Biochemist: Which surface of ThiS, the thiamine biosynthesis protein from Planctomycetia, does this antibody Fv cover? Here are the sequences, numbered sequentially along each chain.

Target: MSISITVNGEARPAHSDWTVADLLLDLDVNNRYCAVERNRELIPREEHHRCQLQAGDQIEIVTLVGGG

Starting design: VH: EVKLVESGGGLVKPGGSLKLSCTASGINKIIIFYSWVRQIPEKRLEWVASIGEEGSIAYPDSVKGRFTISRDNVRNILYLQMSSLRSEDTALYYCARGSHLAYWGQGTLVTVSS VL: DIVMTQAAFSNPVTLGTSASISCRSTKSVDPDDEDSDFYWYLQKPGQSPQLLIYQDGLRRSGVPDRFSSSGSGTDFTLRISRVEAEDVGVYYCAQGDGTSPTFGGGTKLEIK

Backbone model:
Amino acid sequence: MSISITVNGEARPAHSDWTVADLLLDLDVNNRYCAVERNRELIPREEHHRCQLQAGDQIEIVTLVGGG
Amino acid sequence: EVKLVESGGGLVKPGGSLKLSCTASGINKIIIFYSWVRQIPEKRLEWVASIGEEGSIAYPDSVKGRFTISRDNVRNILYLQMSSLRSEDTALYYCARGSHLAYWGQGTLVTVSS
Amino acid sequence: DIVMTQAAFSNPVTLGTSASISCRSTKSVDPDDEDSDFYWYLQKPGQSPQLLIYQDGLRRSGVPDRFSSSGSGTDFTLRISRVEAEDVGVYYCAQGDGTSPTFGGGTKLEIK
């Protein structure tokens, strides 16, 4: 089922069965080099695969320079 | 849901040319890493082209100079222009999305035969 | 040049038991080098390949937890516990991210 979330201030479609890890995979963000906040709460990298997205979630992804 | 659809395959004679297309739908990010991977009948997967988010392009030696990857970021279409085709280029050609090859299309068959 | 080696067939397994699929690379895995990352893909009969496991053994969401990857250096094993009929297909290992991935030859899972 399609849901709407916000990523770095921009609305984007997602799916109700996605986790944070699925979002990062869809956006092609390397999770080694990023930090993710969901609704102003830091989500540790080891929790990305179990943190399920909800409609209206505000996601902030900060990429870390230098891994590249 | 993310969906990739390849098209443009067919039968072509050696030395000929063919342009493959891949359309993407259900995606969150338009400018992203894409690649073409071919499957030689019955067995192997072989990477044949990639284009990165910032436009970097890579090919293996087996196709370099003969294949050109490109994309249309407005229409969300990935292309593979193939020229100087050889019989060993006969394969099912998949497009794949993301640097981890997370999404694959169904493939389009290219047959190079006299 | 990276060479990925897989046997063409797994040892046959009984439904509900475990299967193991081995992959060997000429390039050692280094957690700080993305070009050394290992990946596992499954191609079910009549379907395109699908990503199962990426990077440091991360399982893609939707892939059952009975699939896991283990190993280090140049040797990796995909383990499938409680094999089901729908697990039938060809399993490919790969090394390197999408810029120039190298695939193994594929291992067909056989069920007794």

Structural biologist: It covers a short helix bearing L25, D26 and L27, the following loop from D28 to Y33, and a strand at R12 and P13. Heavy-chain loops meet the strand and the aspartates, light-chain loops face R32, and both chains surround L25. All structures and binding effects here are computed predictions, not measurements.

Biochemist: I can only afford variants that improve binding. Does heavy-chain N28→L + light-chain R60→E qualify?

Structural biologist: It doesn't; predicted binding drops sharply. Heavy-chain N28 hydrogen-bonds to the target's R12 through its backbone and also bonds to D26, while light-chain R60 lies against L25. Leucine has no polar side chain to offer, and glutamate brings negative charge toward an acidic helix. Either could matter, but the variant has no reliable pose to inspect. The starting design remains the running best.

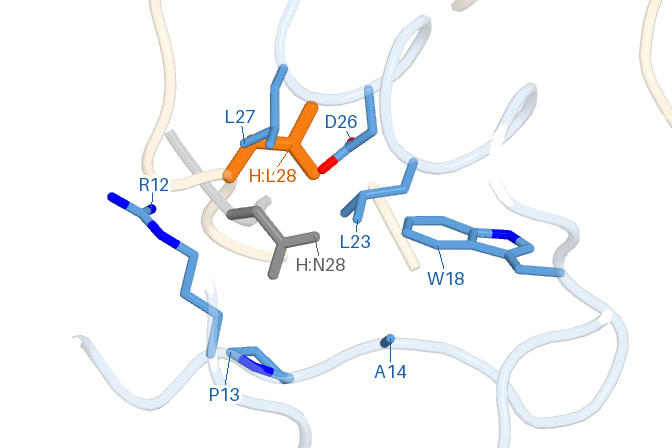
Heavy-chain N28→L is laid onto the earlier pose near the target's R12, P13 and D26, with the old side chain gray, the new one orange and target residues blue. Each close-up shows one of several predicted models, with close polar atoms joined by dashes; the text counts only contacts that most of the models share.

Biochemist: Does heavy-chain F33→N hurt binding?

Structural biologist: No, predicted binding is essentially unchanged. Either side chain at this CDR-H1 position only grazes the target's D28, so the ring probably contributes little there. The change isn't kept.

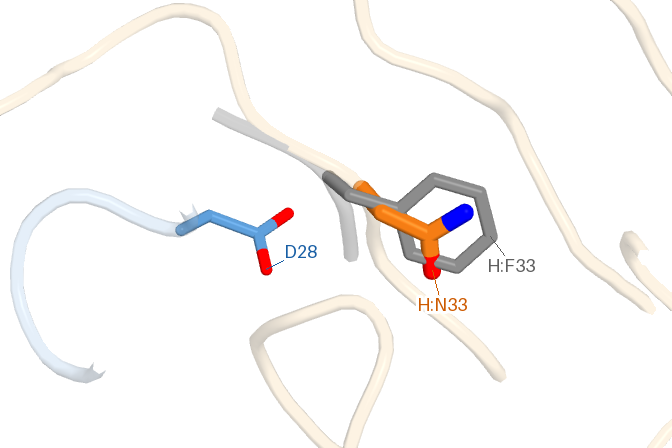
Heavy-chain F33→N is shown beside the target's D28.

Biochemist: Would you expect heavy-chain F33→N + light-chain E34→L to loosen the hold?

Structural biologist: No, the modelled hold is about the same. Heavy-chain N33 again just brushes the target's D28. In CDR-L1, leucine gives up the glutamate's hydrogen bond to the target's N30 but still rests on Y33, so that bond seems dispensable here. Neither change is kept.

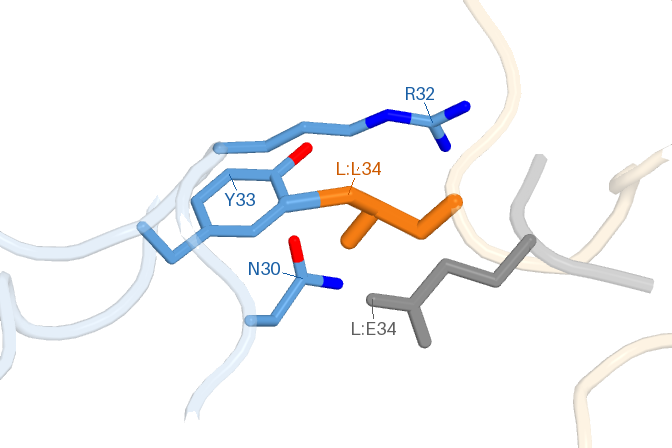
Light-chain E34→L is shown with the target's N30, R32 and Y33.

Biochemist: Does light-chain P31→F + L58→I earn a place in my budget?

Structural biologist: It does; predicted binding goes up. Light-chain P31 hardly reaches the target's R32, whereas F31 makes a backbone hydrogen bond to it. Removing proline's ring may let CDR-L1 settle differently. In CDR-L2, I58 keeps the leucine's faint contact with the target's N31 and also brushes H49. The changes come together, so neither gets sole credit. This becomes the running best.

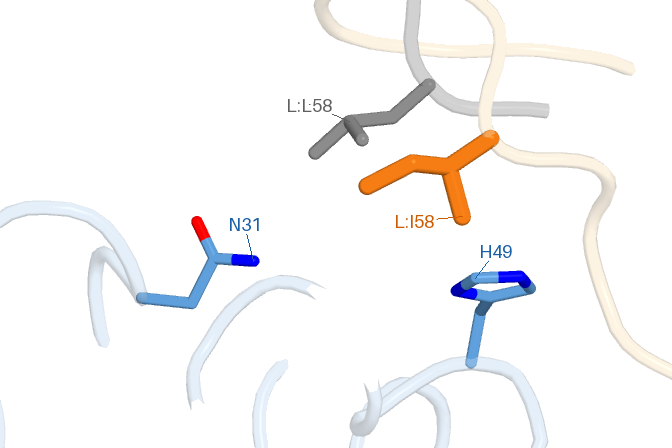
Light-chain L58→I is shown with the target's N31 and H49.

Biochemist: Is heavy-chain I32→R harmful?

Structural biologist: Yes, it is predicted to hurt binding. The isoleucine, in CDR-H1, sits against the target's D28. Arginine might seem a natural partner for aspartate, but it scarcely makes contact. Heavy-chain N28 and K29 also lose their hydrogen bonds to the target's R12 and L27, suggesting that the long side chain unsettles the loop. I32 stays.

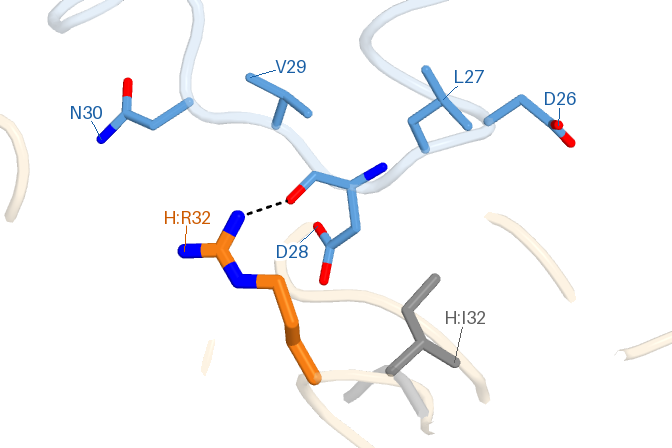
Heavy-chain I32→R is shown with the target's D26 through N30.

Biochemist: Would heavy-chain I32→S weaken the grip?

Structural biologist: Yes, the computed grip loosens. Serine gains a hydrogen bond to the target's D28 but gives up the packing. Taken with the arginine result, that suggests isoleucine's nonpolar shape is worth more here than a polar partner for D28. The running best stands.

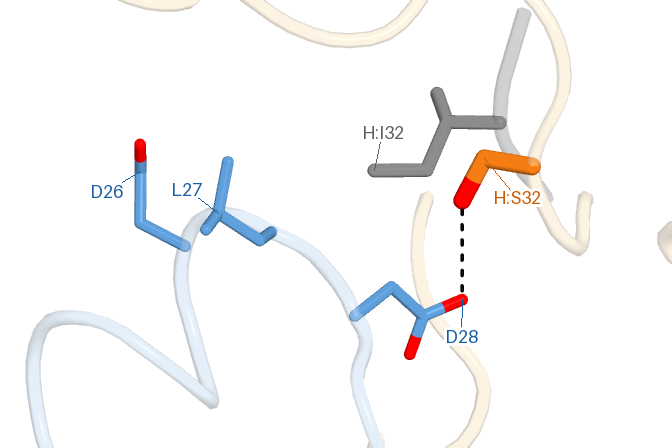
Heavy-chain I32→S is shown with the target's D26, L27 and D28.

Biochemist: Is heavy-chain I31→K + I57→T worth paying for?

Structural biologist: It isn't; predicted binding goes down. Neither position, in CDR-H1 and CDR-H2 respectively, touches the target consistently before or after. Elsewhere, hydrogen bonds in the running best disappear: heavy-chain Y103 to the target's D26, and the light-chain S61 backbone to D22. The effect looks indirect, and the contacts don't reveal its route. Both isoleucines stay.

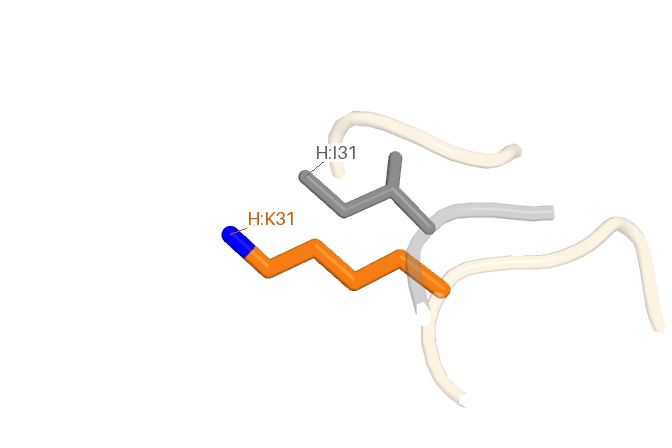
Heavy-chain I31→K is shown with no target residue close enough to draw.

Biochemist: Does light-chain Y54→E + Q55→F damage binding?

Structural biologist: Yes, badly, by prediction. Light-chain Y54, a framework residue, leans on the target's L25, and Q55 in the running best hydrogen-bonds to N31. Glutamate is a poor neighbor for leucine, and phenylalanine cannot replace an amide's hydrogen bond. No dependable pose emerges, so I can't divide the blame. Neither is carried forward.

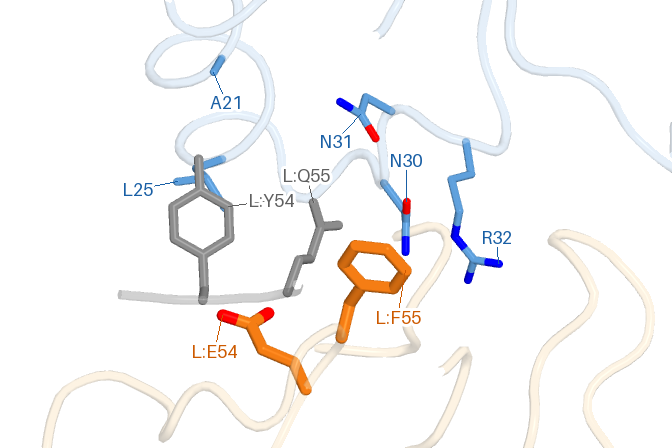
Light-chain Y54→E + Q55→F is shown with the target's A21, L25, N30, N31 and R32.

Biochemist: Would you expect light-chain D37→G + Y54→F to loosen the hold?

Structural biologist: Yes, the modelled hold is far looser. Glycine removes light-chain D37's salt bridge to the target's R32. F54 still lies against L25, but neighboring light-chain Q55 loses its bond to N31. CDR-L1 finds other contacts, including F31 against the target's R32 and a salt bridge from D32 to that arginine, apparently without compensating. The lost side chain, a more flexible loop or the missing tyrosine hydroxyl could each contribute. The running best stands.

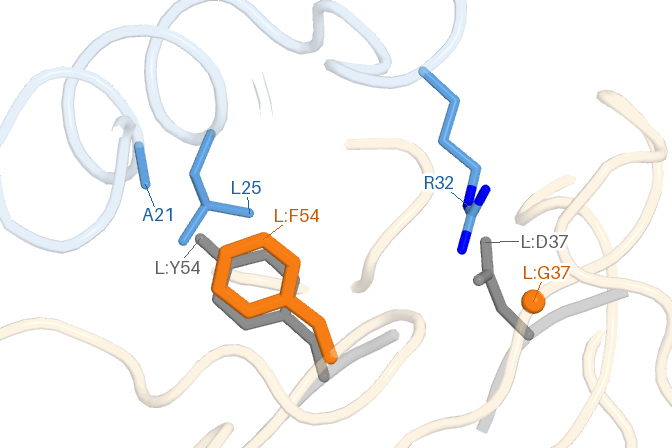
Light-chain D37→G + Y54→F is shown with the target's A21, L25 and R32.

Biochemist: Does heavy-chain I32→V + Y103→R make my budget?

Structural biologist: It doesn't; predicted binding falls. Valine still contacts the target's D28. In CDR-H3, the tyrosine's hydrogen bond to D26 gives way to an arginine that bonds to D26's backbone and forms a salt bridge with D28. The pose shifts, and heavy-chain R97 also pairs with D28, but heavy-chain N28 and K29 lose their bonds to the target's R12, D26 and L27. The new charge pairs seem a poor trade for that anchorage. Neither change is kept.

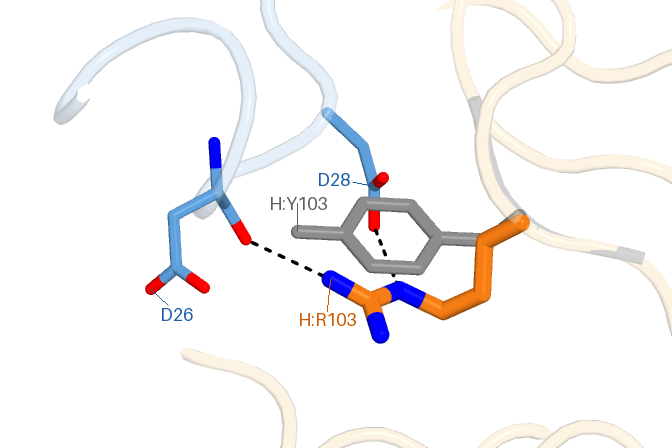
Heavy-chain Y103→R is shown with the target's D26 and D28, the old binder laid onto the new pose.

Biochemist: Does light-chain D37→Y hurt binding?

Structural biologist: No, predicted binding holds roughly level. The salt bridge to the target's R32 goes, but tyrosine lies against that arginine and hydrogen-bonds to N30. Aromatic rings suit arginine's flat, charged end, so one interaction plausibly replaces another, which glycine could not offer. With no gain, D37 stays.

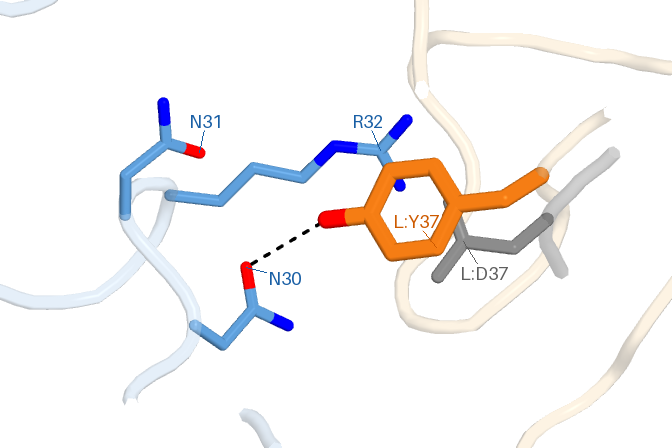
Light-chain D37→Y is shown with the target's N30, N31 and R32.

Biochemist: Would light-chain D32→G slacken the hold?

Structural biologist: No, the computed hold is much the same. This CDR-L1 position only skims the target's Y33 with either residue, so there is probably little to lose. It isn't adopted.

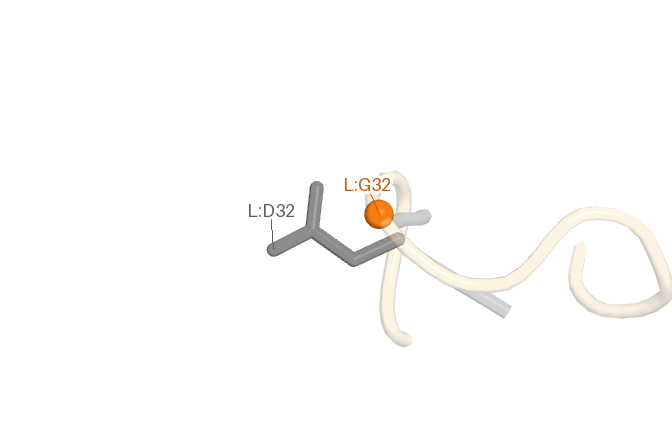
Light-chain D32→G is shown with no target residue near enough to draw.

Biochemist: Can I justify spending on heavy-chain H100→Y?

Structural biologist: You can; predicted binding rises. Both rings at this CDR-H3 position rest on the target's L25, and the larger tyrosine may cover it better. CDR-L1 also rearranges. Light-chain F31 trades its backbone bond for packing against the target's R32, E34 leaves Y33, and D35 forms salt bridges with the target's R32 and R45. The benefit may therefore be partly indirect. This is the new running best.

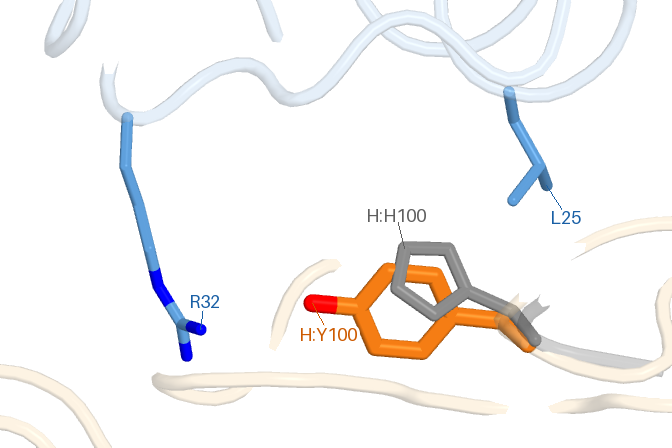
Heavy-chain H100→Y is shown with the target's L25 and R32.

Biochemist: On this background, does light-chain E34→L hurt?

Structural biologist: Yes, predicted binding suffers greatly. Light-chain E34 now has no stable target contact, while leucine settles against Y33. Light-chain F31 regains its backbone bond to R32, but D35 loses its salt bridges to R32 and R45, and heavy-chain Y103 no longer packs against D26. Leucine may pull CDR-L1 out of its new arrangement. That would explain its being tolerated earlier, alongside heavy-chain F33→N, when those bridges weren't there to lose. E34 stays.

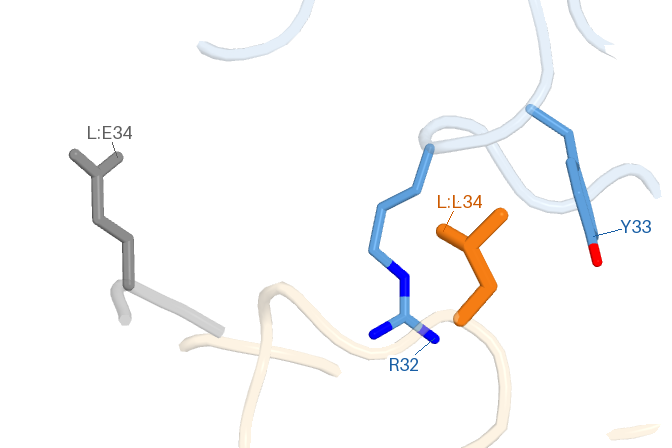
Light-chain E34→L is shown with the target's R32 and Y33, the old binder laid onto the new pose.

Biochemist: Would you expect heavy-chain S99→K to loosen the hold?

Structural biologist: Yes, the predicted hold loosens a great deal. This CDR-H3 serine bonds to the target's D28 through both backbone and side chain. Lysine keeps the backbone bond and lies against D28 without forming a salt bridge. Again, light-chain D35 loses R32 and R45, and heavy-chain Y103 loses its packing on D26. A small hydroxyl seems to fit where a long cation disturbs the wider interface. S99 stays.

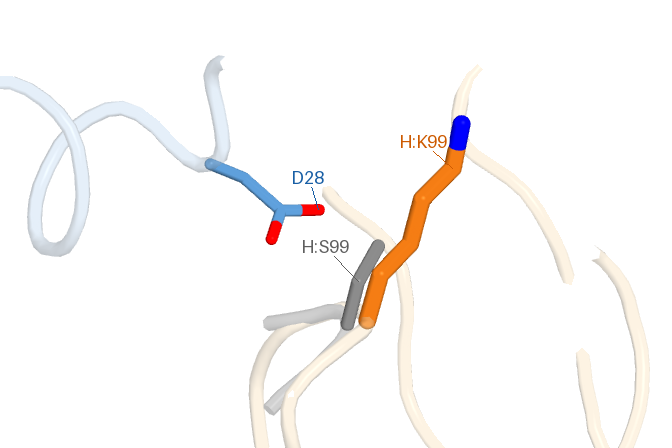
Heavy-chain S99→K is shown beside the target's D28.

Biochemist: Which design comes out best overall?

Structural biologist: The one carrying light-chain P31→F + L58→I and heavy-chain H100→Y. It is predicted to bind far better than the start, with moderate confidence in its interface.

Final design: VH: EVKLVESGGGLVKPGGSLKLSCTASGINKIIIFYSWVRQIPEKRLEWVASIGEEGSIAYPDSVKGRFTISRDNVRNILYLQMSSLRSEDTALYYCARGSYLAYWGQGTLVTVSS VL: DIVMTQAAFSNPVTLGTSASISCRSTKSVDFDDEDSDFYWYLQKPGQSPQLLIYQDGIRRSGVPDRFSSSGSGTDFTLRISRVEAEDVGVYYCAQGDGTSPTFGGGTKLEIK

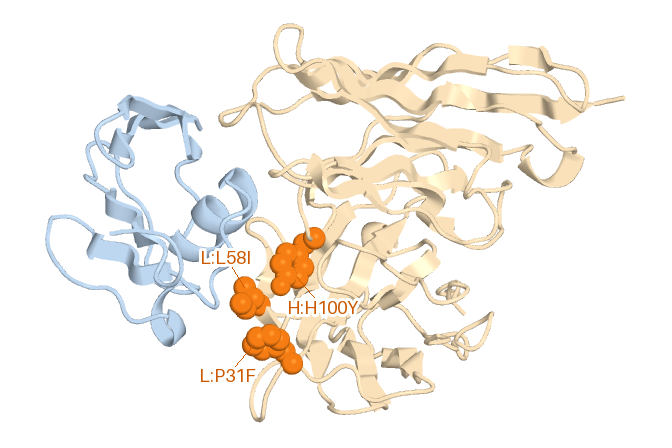
The whole final complex shows the target in pale blue and the binder in pale orange, with side chains that differ from the start as orange spheres.

Biochemist: What does this target want from a binder?

Structural biologist: The predictions favor aromatic and nonpolar cover for the target's L25, from heavy-chain Y100 and A102 and light-chain L51, Y54 and the stem of R60. Around the target's R12, D26 and L27, they favor keeping the hydrogen bonds of heavy-chain N28, K29 and Y103. The target's D28 suits a small hydroxyl at heavy-chain 99 and isoleucine at heavy-chain 32. Its R32 suits acidic and aromatic partners, namely light-chain D35, D37 and F31, with D35 also reaching R45 and Q55 bonding to the adjacent N31.

They argue against crowding D28 with lysine or arginine simply to match its charge, and against trading heavy-chain I32's packing for a hydrogen bond. They also counsel care with residues that have no steady contact, such as light-chain E34, which may help hold their neighbors in place.